# Reading a nanobody interface: a YCII-related domain-containing protein

The target is a YCII-related domain-containing protein: MTKFIVIYYMPAAVVAQMQSMTPEQMQAGMEPWMKWAEECGDGLVDMGTPLSNGQNVSASGSTPSKREVTGFSILQAEDMAAAQAMLTGHPHFGYGEGCEIEVHESMPMSM

The starting binder is a 113-residue nanobody: QVQLQESGGGLVQPGGSLRLSCAASGTTISTQGLGWYRQAPGKERELVASISLVDITKYAESVEGRFTISRDNVKNTLYLQMNSLKPEDTAMYYCRDYTGNSWGQGTQVTVSS

The predicted pose of the binder on its target:
Amino acid sequence: MTKFIVIYYMPAAVVAQMQSMTPEQMQAGMEPWMKWAEECGDGLVDMGTPLSNGQNVSASGSTPSKREVTGFSILQAEDMAAAQAMLTGHPHFGYGEGCEIEVHESMPMSM
Amino acid sequence: QVQLQESGGGLVQPGGSLRLSCAASGTTISTQGLGWYRQAPGKERELVASISLVDITKYAESVEGRFTISRDNVKNTLYLQMNSLKPEDTAMYYCRDYTGNSWGQGTQVTVSS
């Protein structure tokens, strides 16, 4: 089993719309994620959290990130194809047009 | 095997109303981002209205105030209420589940002048 780092992207316009969500809308948004987690089973290592206030940090200082990263998860699967299959129909896509997922294979570092 | 089946299209006079339905099977629409799209002859398919998995709605400028998207989770059906119809609304209308990337077959709406 190999770990995969899942990075969620959401356009700024969609993020702005979500800031006006009612508590009922927030609760409704949790259900499809819990269903996804159940379908993943042991393949879901970490559900992750929403992310905000991203910073680009360099040797010369820090600036607000221009990347539209809004969350993360960690999966485990036999290969990239299996990890991608776990993301088919993912609830993140349902927030609006332009919501995307980027998934990266974690390279094991032995000794 | 998600299936989306549109109905409710037809011929209507300008100023009239229609209600489109999209019955879903193989998925539960209450947890999906859904939309209505339309395509007029010789034009590209365009978004008409969408409703996110958290019930945030969006409308094309040309239909805002006249069309209303909604869903009935008990019937597993998406709706588009179309009021004050204009000849420019003539098109094939498609239902889409954009979370699962599924499309219906379409239903024709014709607004005669």
């Amino acid at each position: 089993m190999t770990k995969f780092i899942v990075i969620y992207y959401m356009p700024a316009a969609v993020v702005a719309q979500m800031q006006s969500m009612t508590p009922e809308q927030m609760q409704a948004g949790m259900e499809p994620w819990m269903k996804w987690a159940e379908e993943c089973g042991d393949g879901l290592v970490d559900m992750g959290t929403p992310l905000s206030n991203g910073q680009n940090v360099s040797a010369s200082g820090s600036t607000p990130s221009k990347r539209e990263v809004t969350g993360f998860s960690i999966l485990q699967a036999e290969d990239m194809a299996a990890a991608q299959a776990m993301l088919t129909g993912h609830p993140h896509f349902g927030y609006g047009e332009g919501c995307e997922i980027e998934v990266h294979e974690s390279m094991p570092m032995s000794m | 095997q998600v299936q989306l089946q549109e109905s409710g299209g037809g011929l209507v006079q300008p100023g009239g109303s229609l209600r489109l339905s999209c019955a879903a099977s193989g998925t539960t629409i209450s947890t999906q981002g859904l939309g209505w799209y339309r395509q007029a002859p010789g034009k590209e398919r365009e978004l008409v209205a969408s409703i996110s998995l958290v019930d945030i709605t969006k409308y094309a400028e040309s239909v805002e105030g006249r069309f209303t998207i909604s869903r009935d989770n008990v019937k597993n059906t998406l709706y588009l209420q179309m009021n004050s119809l204009k000849p420019e609304d003539t098109a094939m209308y498609y239902c889409r589940d954009y979370t699962g990337n599924s499309w219906g077959q379409g239903t024709q709406v014709t607004v005669s002048s």

The site is largely helical. On one side lie target Gln17, Met18, Met21 and Gln25, met by the nanobody's CDR2. On the other lie target Pro91, Phe93, Gly94 and Tyr95, met by CDR2 and CDR3, while CDR1 touches target Pro32.

All structures and binding outcomes here are in silico predictions, not measurements. Each mutant is built on and compared with the incumbent, the best design so far. Mutations are always in the nanobody, and numbering is sequential along each chain rather than by an antibody scheme.

## 1. Positions 53, 54 and 98

Leu53 to Val, Val54 to Pro and Tyr98 to Glu together underperform badly in silico. In CDR2, Leu53 lies against target Pro91, Gly94 and Tyr95 and makes a backbone hydrogen bond with Gly94; valine trades all this for target Pro32. Pro54 leaves target Tyr95, and Glu98 in CDR3 only grazes the surface. Weakened contact around target Gly94 is a likely cause.

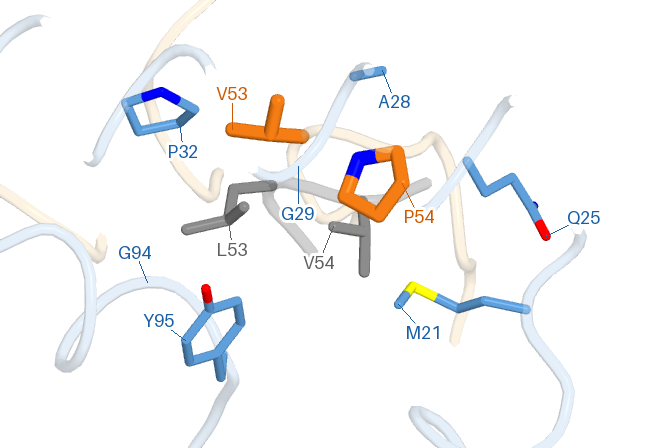
Val54 to Pro and Leu53 to Val near target Met21, Pro32 and Tyr95, with old side chains gray, new ones orange and target residues blue. Only one of the repeated predictions is pictured each time, with dashes for its possible hydrogen bonds; the text follows the consensus of the predictions, so the two can differ.

## 2. Positions 31, 56 and 98

Thr31 to Ile, Ile56 to Val and Tyr98 to Phe are computed to be unfavorable as a set. Ile31 in CDR1 adds target Lys35, but the shorter Val56 loses target Met18 and Phe98 loses target Phe93. No single mutation can be blamed.

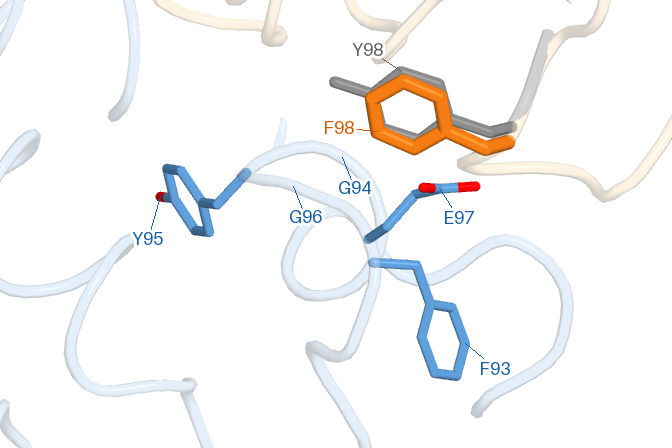
Tyr98 to Phe beside target Phe93, Gly94 and Gly96.

## 3. Positions 52, 98 and 100

With Ser52 to Trp, Tyr98 to Glu and Gly100 to Thr, the mutant underperforms by a wide margin in silico. Ser52 touches only target Tyr95, whereas tryptophan spans target Gly94 through Glu97. However, the pose shifts, Leu53 leaves target Pro91 and Gly94, and Glu98 holds no lasting contact. The bulky ring may displace its neighbors.

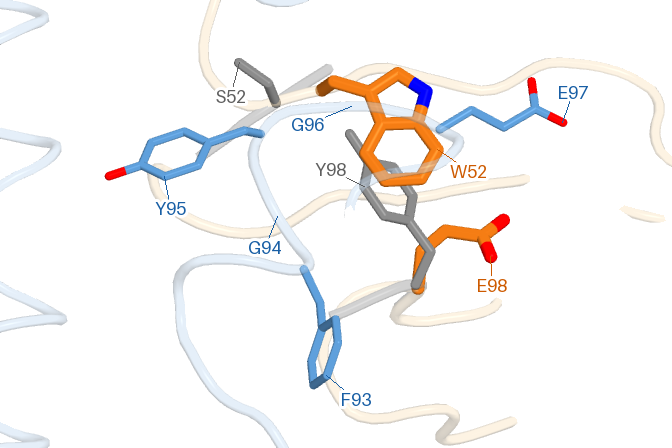
Ser52 to Trp and Tyr98 to Glu along target Phe93 through Glu97.

## 4. Position 53

Leu53 to Phe underperforms in silico. The ring keeps leucine's contacts and adds target Gly29 and Pro32, but neighboring Val54 loses target Tyr95. This isolated change suggests that fit matters more here than added hydrophobic surface.

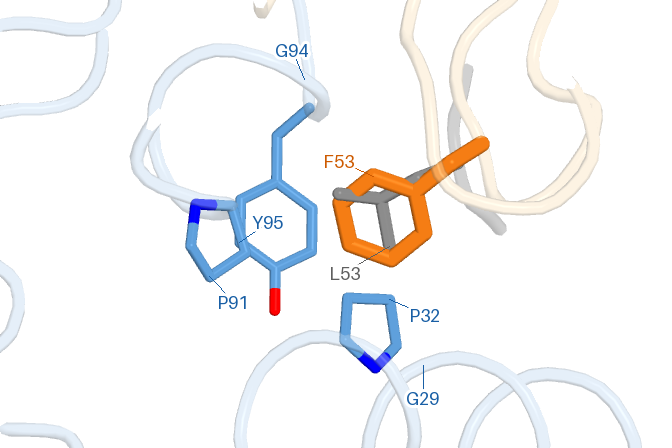
Leu53 to Phe among target Gly29, Pro32, Pro91 and Tyr95.

## 5. Positions 33, 52 and 56

Gly33 to Asn, Ser52 to Ala and Ile56 to Ala are computed to be strongly unfavorable. No reliable pose emerges, so we can only reason from the incumbent. Alanine removes most of the side chain that meets target Gln17 and Met18, while asparagine adds bulk near target Gly94.

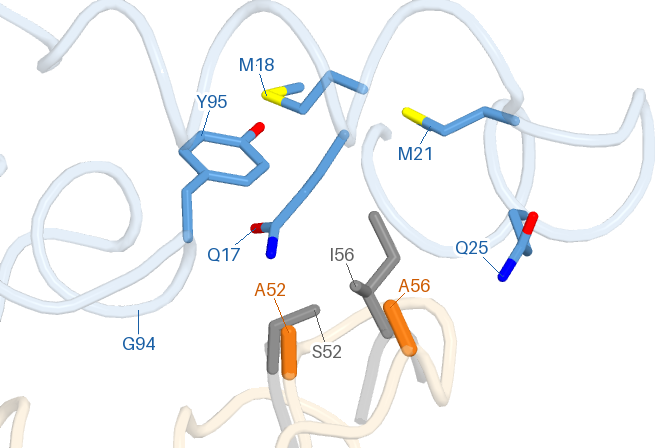
Ile56 to Ala and Ser52 to Ala, overlaid on the incumbent's pose, near target Gln17, Met18 and Tyr95.

## 6. Positions 52, 55 and 98

The mutant carrying Ser52 to Tyr, Asp55 to Ser and Tyr98 to Phe severely underperforms in silico. Its placement is uncertain. Asp55 has no stable contact to lose, so suspicion falls more on the other two, including another large ring at 52, beside target Tyr95.

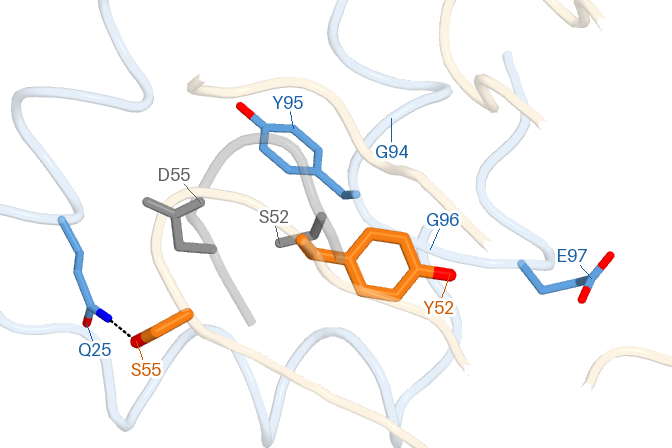
Ser52 to Tyr and Asp55 to Ser with target Gln25 and Tyr95.

## 7. Position 100

Gly100 to Tyr is computed to be roughly neutral. Glycine only brushes target Gly89, whereas tyrosine rests on both Thr88 and Gly89. Meanwhile Val54 loses target Tyr95 and Tyr98 loses target Phe93 and Gly94, so gains and losses may cancel. The incumbent stays.

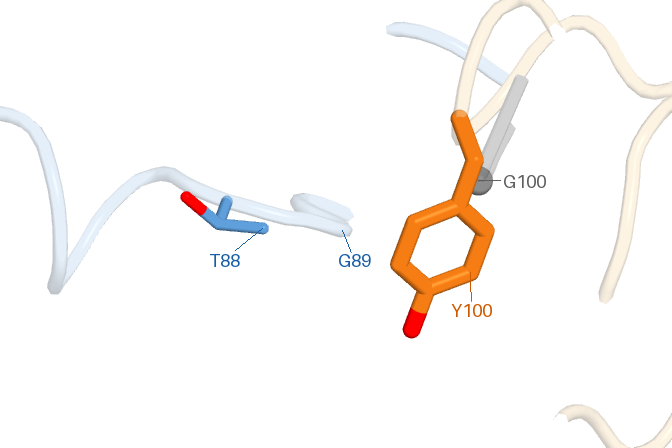
Gly100 to Tyr beside target Thr88 and Gly89.

## 8. Position 99

Thr99 to Asn outperforms in silico and becomes the incumbent. This CDR3 residue keeps its hydrogen bond to the target Gly94 backbone, while its packing moves from Gly94 to Gly89. Glycines leave backbone exposed, and asparagine's amide may have a better reach for it than threonine's hydroxyl. The gain comes even though Tyr98 leaves target Phe93, Gly94 and Gly96, now lying against Glu97.

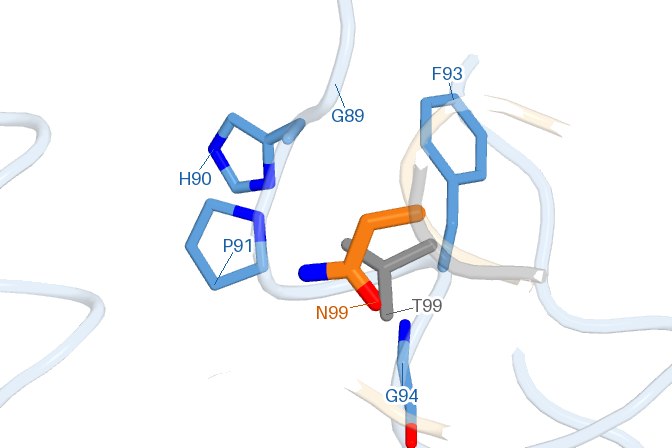
Thr99 to Asn with target Gly89, Pro91 and Gly94.

## 9. Positions 31, 98 and 99

Combining Thr31 to Ile, Tyr98 to Gln and Asn99 to Ser is computed to be highly unfavorable. The model finds no dependable pose. Serine may be too short to link target Gly89 and Gly94, but the ring against target Glu97 disappears at the same time.

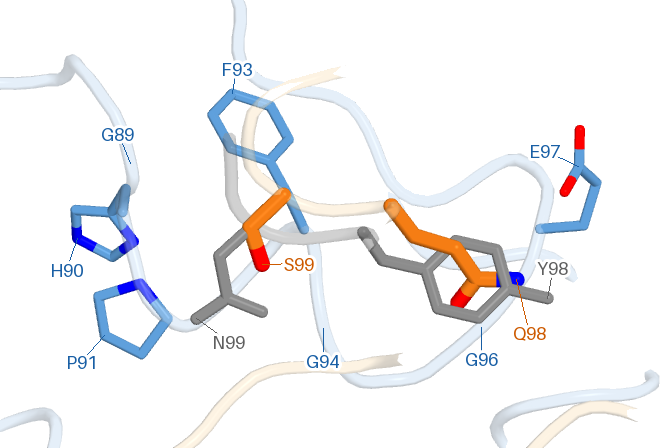
Asn99 to Ser and Tyr98 to Gln near target Gly89, Gly94 and Glu97.

## 10. Position 56

Ile56 to Phe performs on a par with the incumbent in silico. The ring keeps target Gln17 and exchanges Met18 for Met21, apparently an even trade between two greasy methionines. It is not retained.

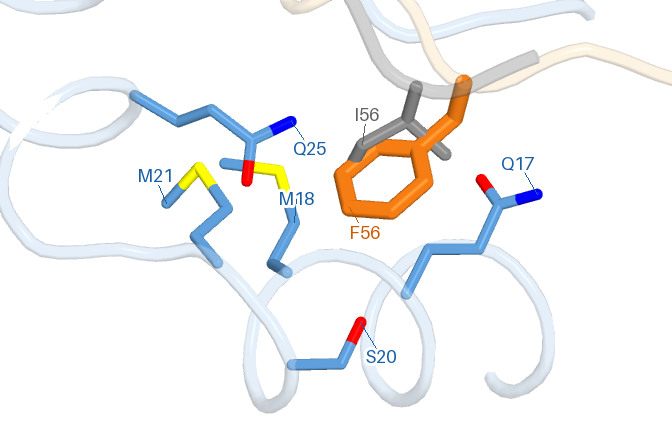
Ile56 to Phe beside target Gln17, Met18 and Met21.

## 11. Positions 31, 56 and 58

Thr31 to Asp, Ile56 to Phe and Lys58 to Arg make little computed difference, and none is kept. Asp31 forms a salt bridge with target Lys35, and Phe56 repeats its methionine exchange. Arg58 skims target Ala13 much as lysine skims Gln17.

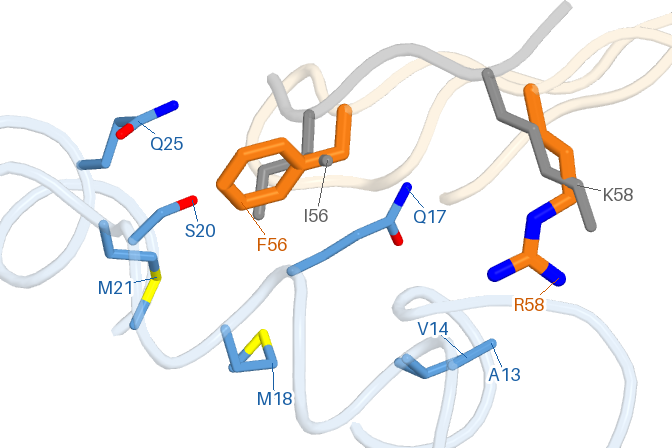
Ile56 to Phe and Lys58 to Arg near target Ala13, Gln17 and Met21.

## 12. Positions 55, 99 and 100

Together, Asp55 to Ile, Asn99 to Tyr and Gly100 to Tyr underperform in silico. All three gain packing, on target Ala28, Pro91 and Thr88 respectively. Yet position 99 loses its hydrogen bond to target Gly94, and the backbone bond to target Gln25 passes from Val54 to Ile55. Extra surface seemingly fails to repay these polar changes.

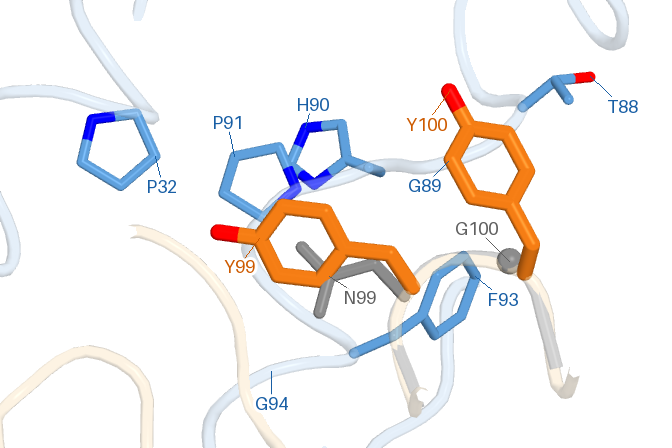
Asn99 to Tyr and Gly100 to Tyr with target Thr88, Gly89, Pro91 and Gly94.

## 13. Positions 52, 53 and 56

Ser52 to Ala, Leu53 to Tyr and Ile56 to Phe carry a large computed penalty. Tyr53 reaches target Gly29 and Pro32 but abandons Pro91 and Tyr95, and binder Arg96 loses its salt bridge with target Glu97. Since Phe56 alone is neutral, positions 52 and 53 are the likelier sources.

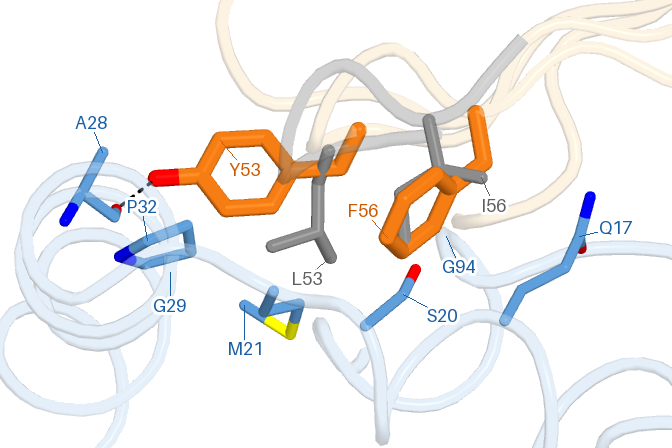
Leu53 to Tyr and Ile56 to Phe near target Gln17, Met21, Gly29 and Pro32.

## 14. Position 31

Thr31 to Asp is computed to be about neutral, leaving the incumbent in place. Aspartate keeps target Pro32 and adds the salt bridge with target Lys35. The cost of pulling both charges out of water may offset their attraction.

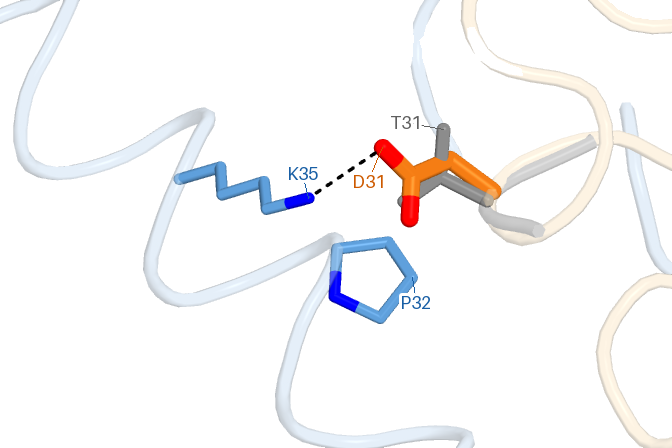
Thr31 to Asp beside target Pro32 and Lys35.

## 15. Position 31

Thr31 to Trp neither outperforms nor underperforms in silico, and is not kept. The ring covers target Pro32 and Lys35. With a small acid and a large aromatic both tolerated, this position appears to offer little leverage.

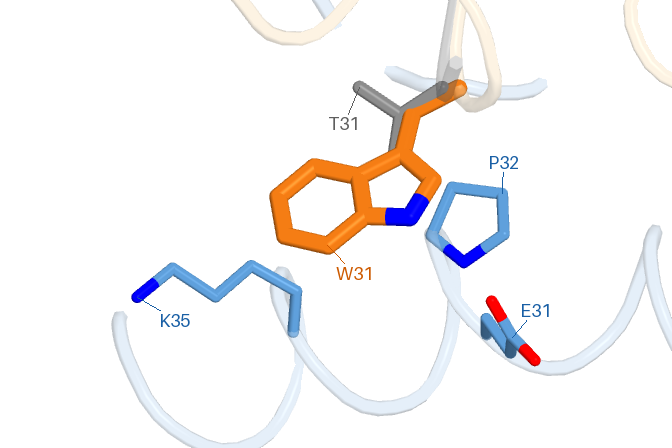
Thr31 to Trp near target Glu31, Pro32 and Lys35.

## 16. Positions 52, 53 and 99

Ser52 to Gln, Leu53 to Asp and Asn99 to His prove very unfavorable in the computation. No trustworthy pose remains. Aspartate would put a charge against the nonpolar faces of target Pro91 and Tyr95, and histidine may not reproduce asparagine's bond to target Gly94.

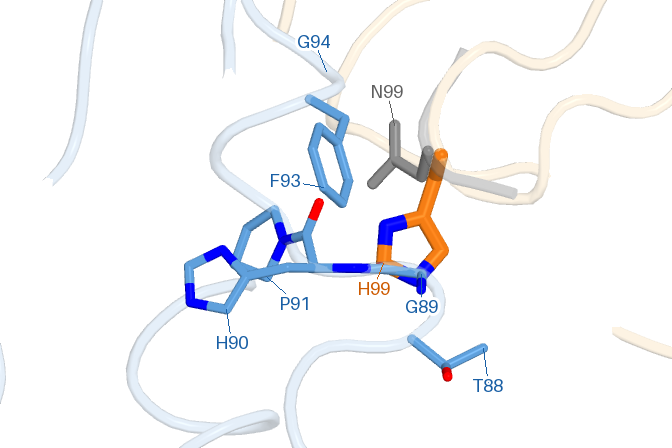
Asn99 to His, overlaid on the incumbent's pose, near target Gly89 and Gly94.

## 17. Positions 33, 96 and 99

Gly33 to Pro, Arg96 to Gly and Asn99 to Ser underperform heavily in silico. The pose is unresolved, leaving the cause open. Glycine cannot replace arginine's salt bridge with target Glu97, proline constrains the CDR1 backbone, and serine shortens the side chain that bonds to target Gly94.

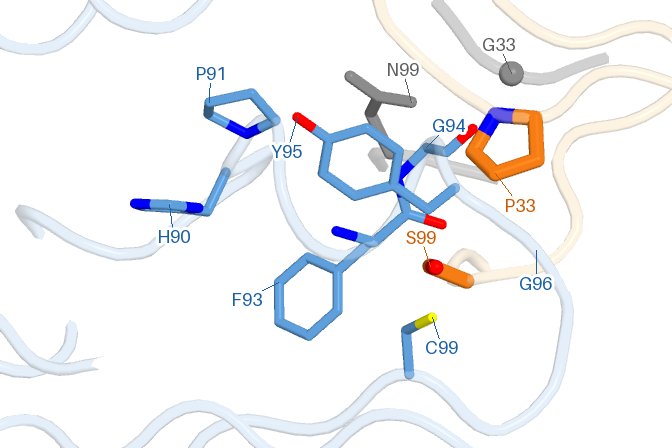
Asn99 to Ser and Gly33 to Pro, overlaid on the incumbent's pose, near target Pro91, Gly94 and Tyr95.

## 18. Positions 52, 53 and 56

The combination of Ser52 to Pro, Leu53 to Asn and Ile56 to Val is computed to be unfavorable. Pro52 adds target Met18, Asn53 hydrogen-bonds to the target Pro91 backbone, and Val56 gains a backbone bond to target Gln17. But Val54 loses its bond to target Gln25, and Asn99 its bond to target Gly94. The new bonds may be worth less than the old.

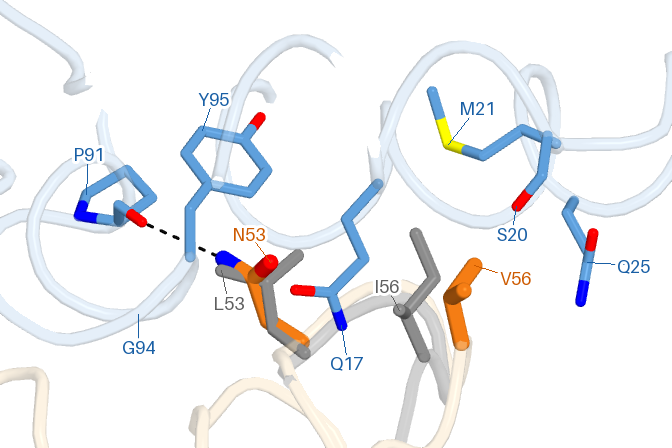
Leu53 to Asn and Ile56 to Val with target Gln17, Pro91, Gly94 and Tyr95.

## 19. Positions 54, 58 and 100

Val54 to Ile, Lys58 to Arg and Gly100 to Tyr outperform the incumbent in silico, and all are carried forward. Ile54 keeps target Met21 and the backbone bond to Gln25, while trading contact with Tyr95 for packing on Gln25. Arg58 settles against target Gln17 and Tyr100 covers target Thr88 and Gly89, though Ile56 loses target Met18. Tyr100 and Arg58 have each appeared in neutral mutants, but Ile54 is never tested alone, so the credit stays shared.

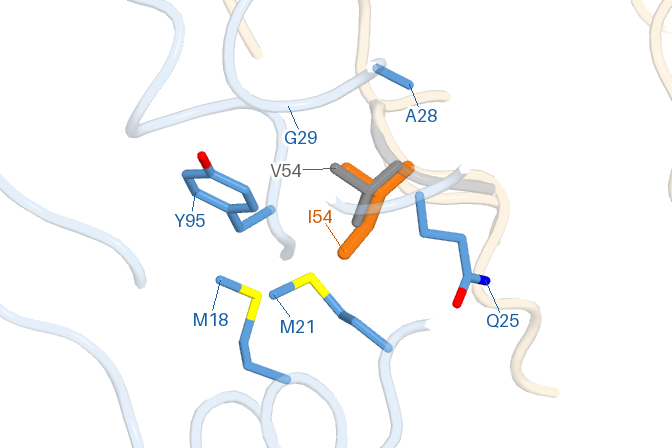
Val54 to Ile among target Met21, Gln25 and Tyr95.

## What the target wants

The best design overall carries Ile54, Arg58, Asn99 and Tyr100, and outperforms the start in silico with a confidently modelled interface: QVQLQESGGGLVQPGGSLRLSCAASGTTISTQGLGWYRQAPGKERELVASISLIDITRYAESVEGRFTISRDNVKNTLYLQMNSLKPEDTAMYYCRDYNYNSWGQGTQVTVSS

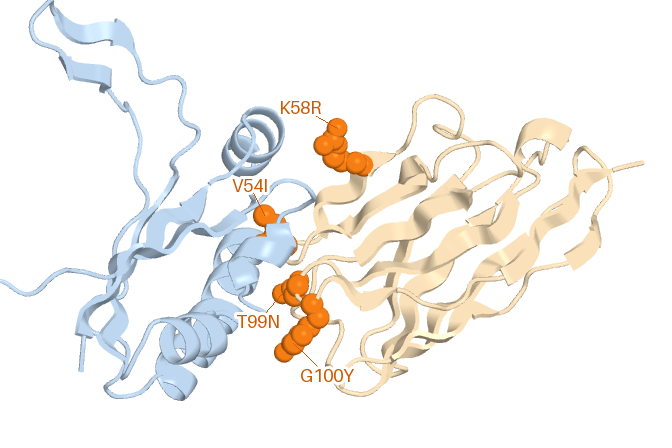
The final complex, with the target pale blue, the binder pale orange and side chains that differ from the start as orange spheres.

The predictions favor a binder centered on target Gly94, held by hydrogen bonds from the Leu53 backbone and the Asn99 side chain. Leucine at 53 fits against target Pro91 and Tyr95, with a small serine beside it at 52. Position 54 suits a branched aliphatic residue that meets target Met21 and keeps its backbone bond to Gln25. Position 56 accepts isoleucine or phenylalanine near target Gln17.

Around this core, binder Arg96, Tyr98 and framework Tyr37 engage target Glu97 through a salt bridge, packing and a hydrogen bond. Arg58 and Tyr100 add edge contacts of unproven individual value, and position 31 is permissive.

The predictions argue against an aromatic ring at 53. More tentatively, since the mutations come in groups, they discourage other replacements of Leu53, shrinking Ile56, and replacing Gly33, Ser52, Arg96, Tyr98 or Asn99. Above all, avoid adding surface at the expense of the hydrogen bonds to target Gly94 and Gln25.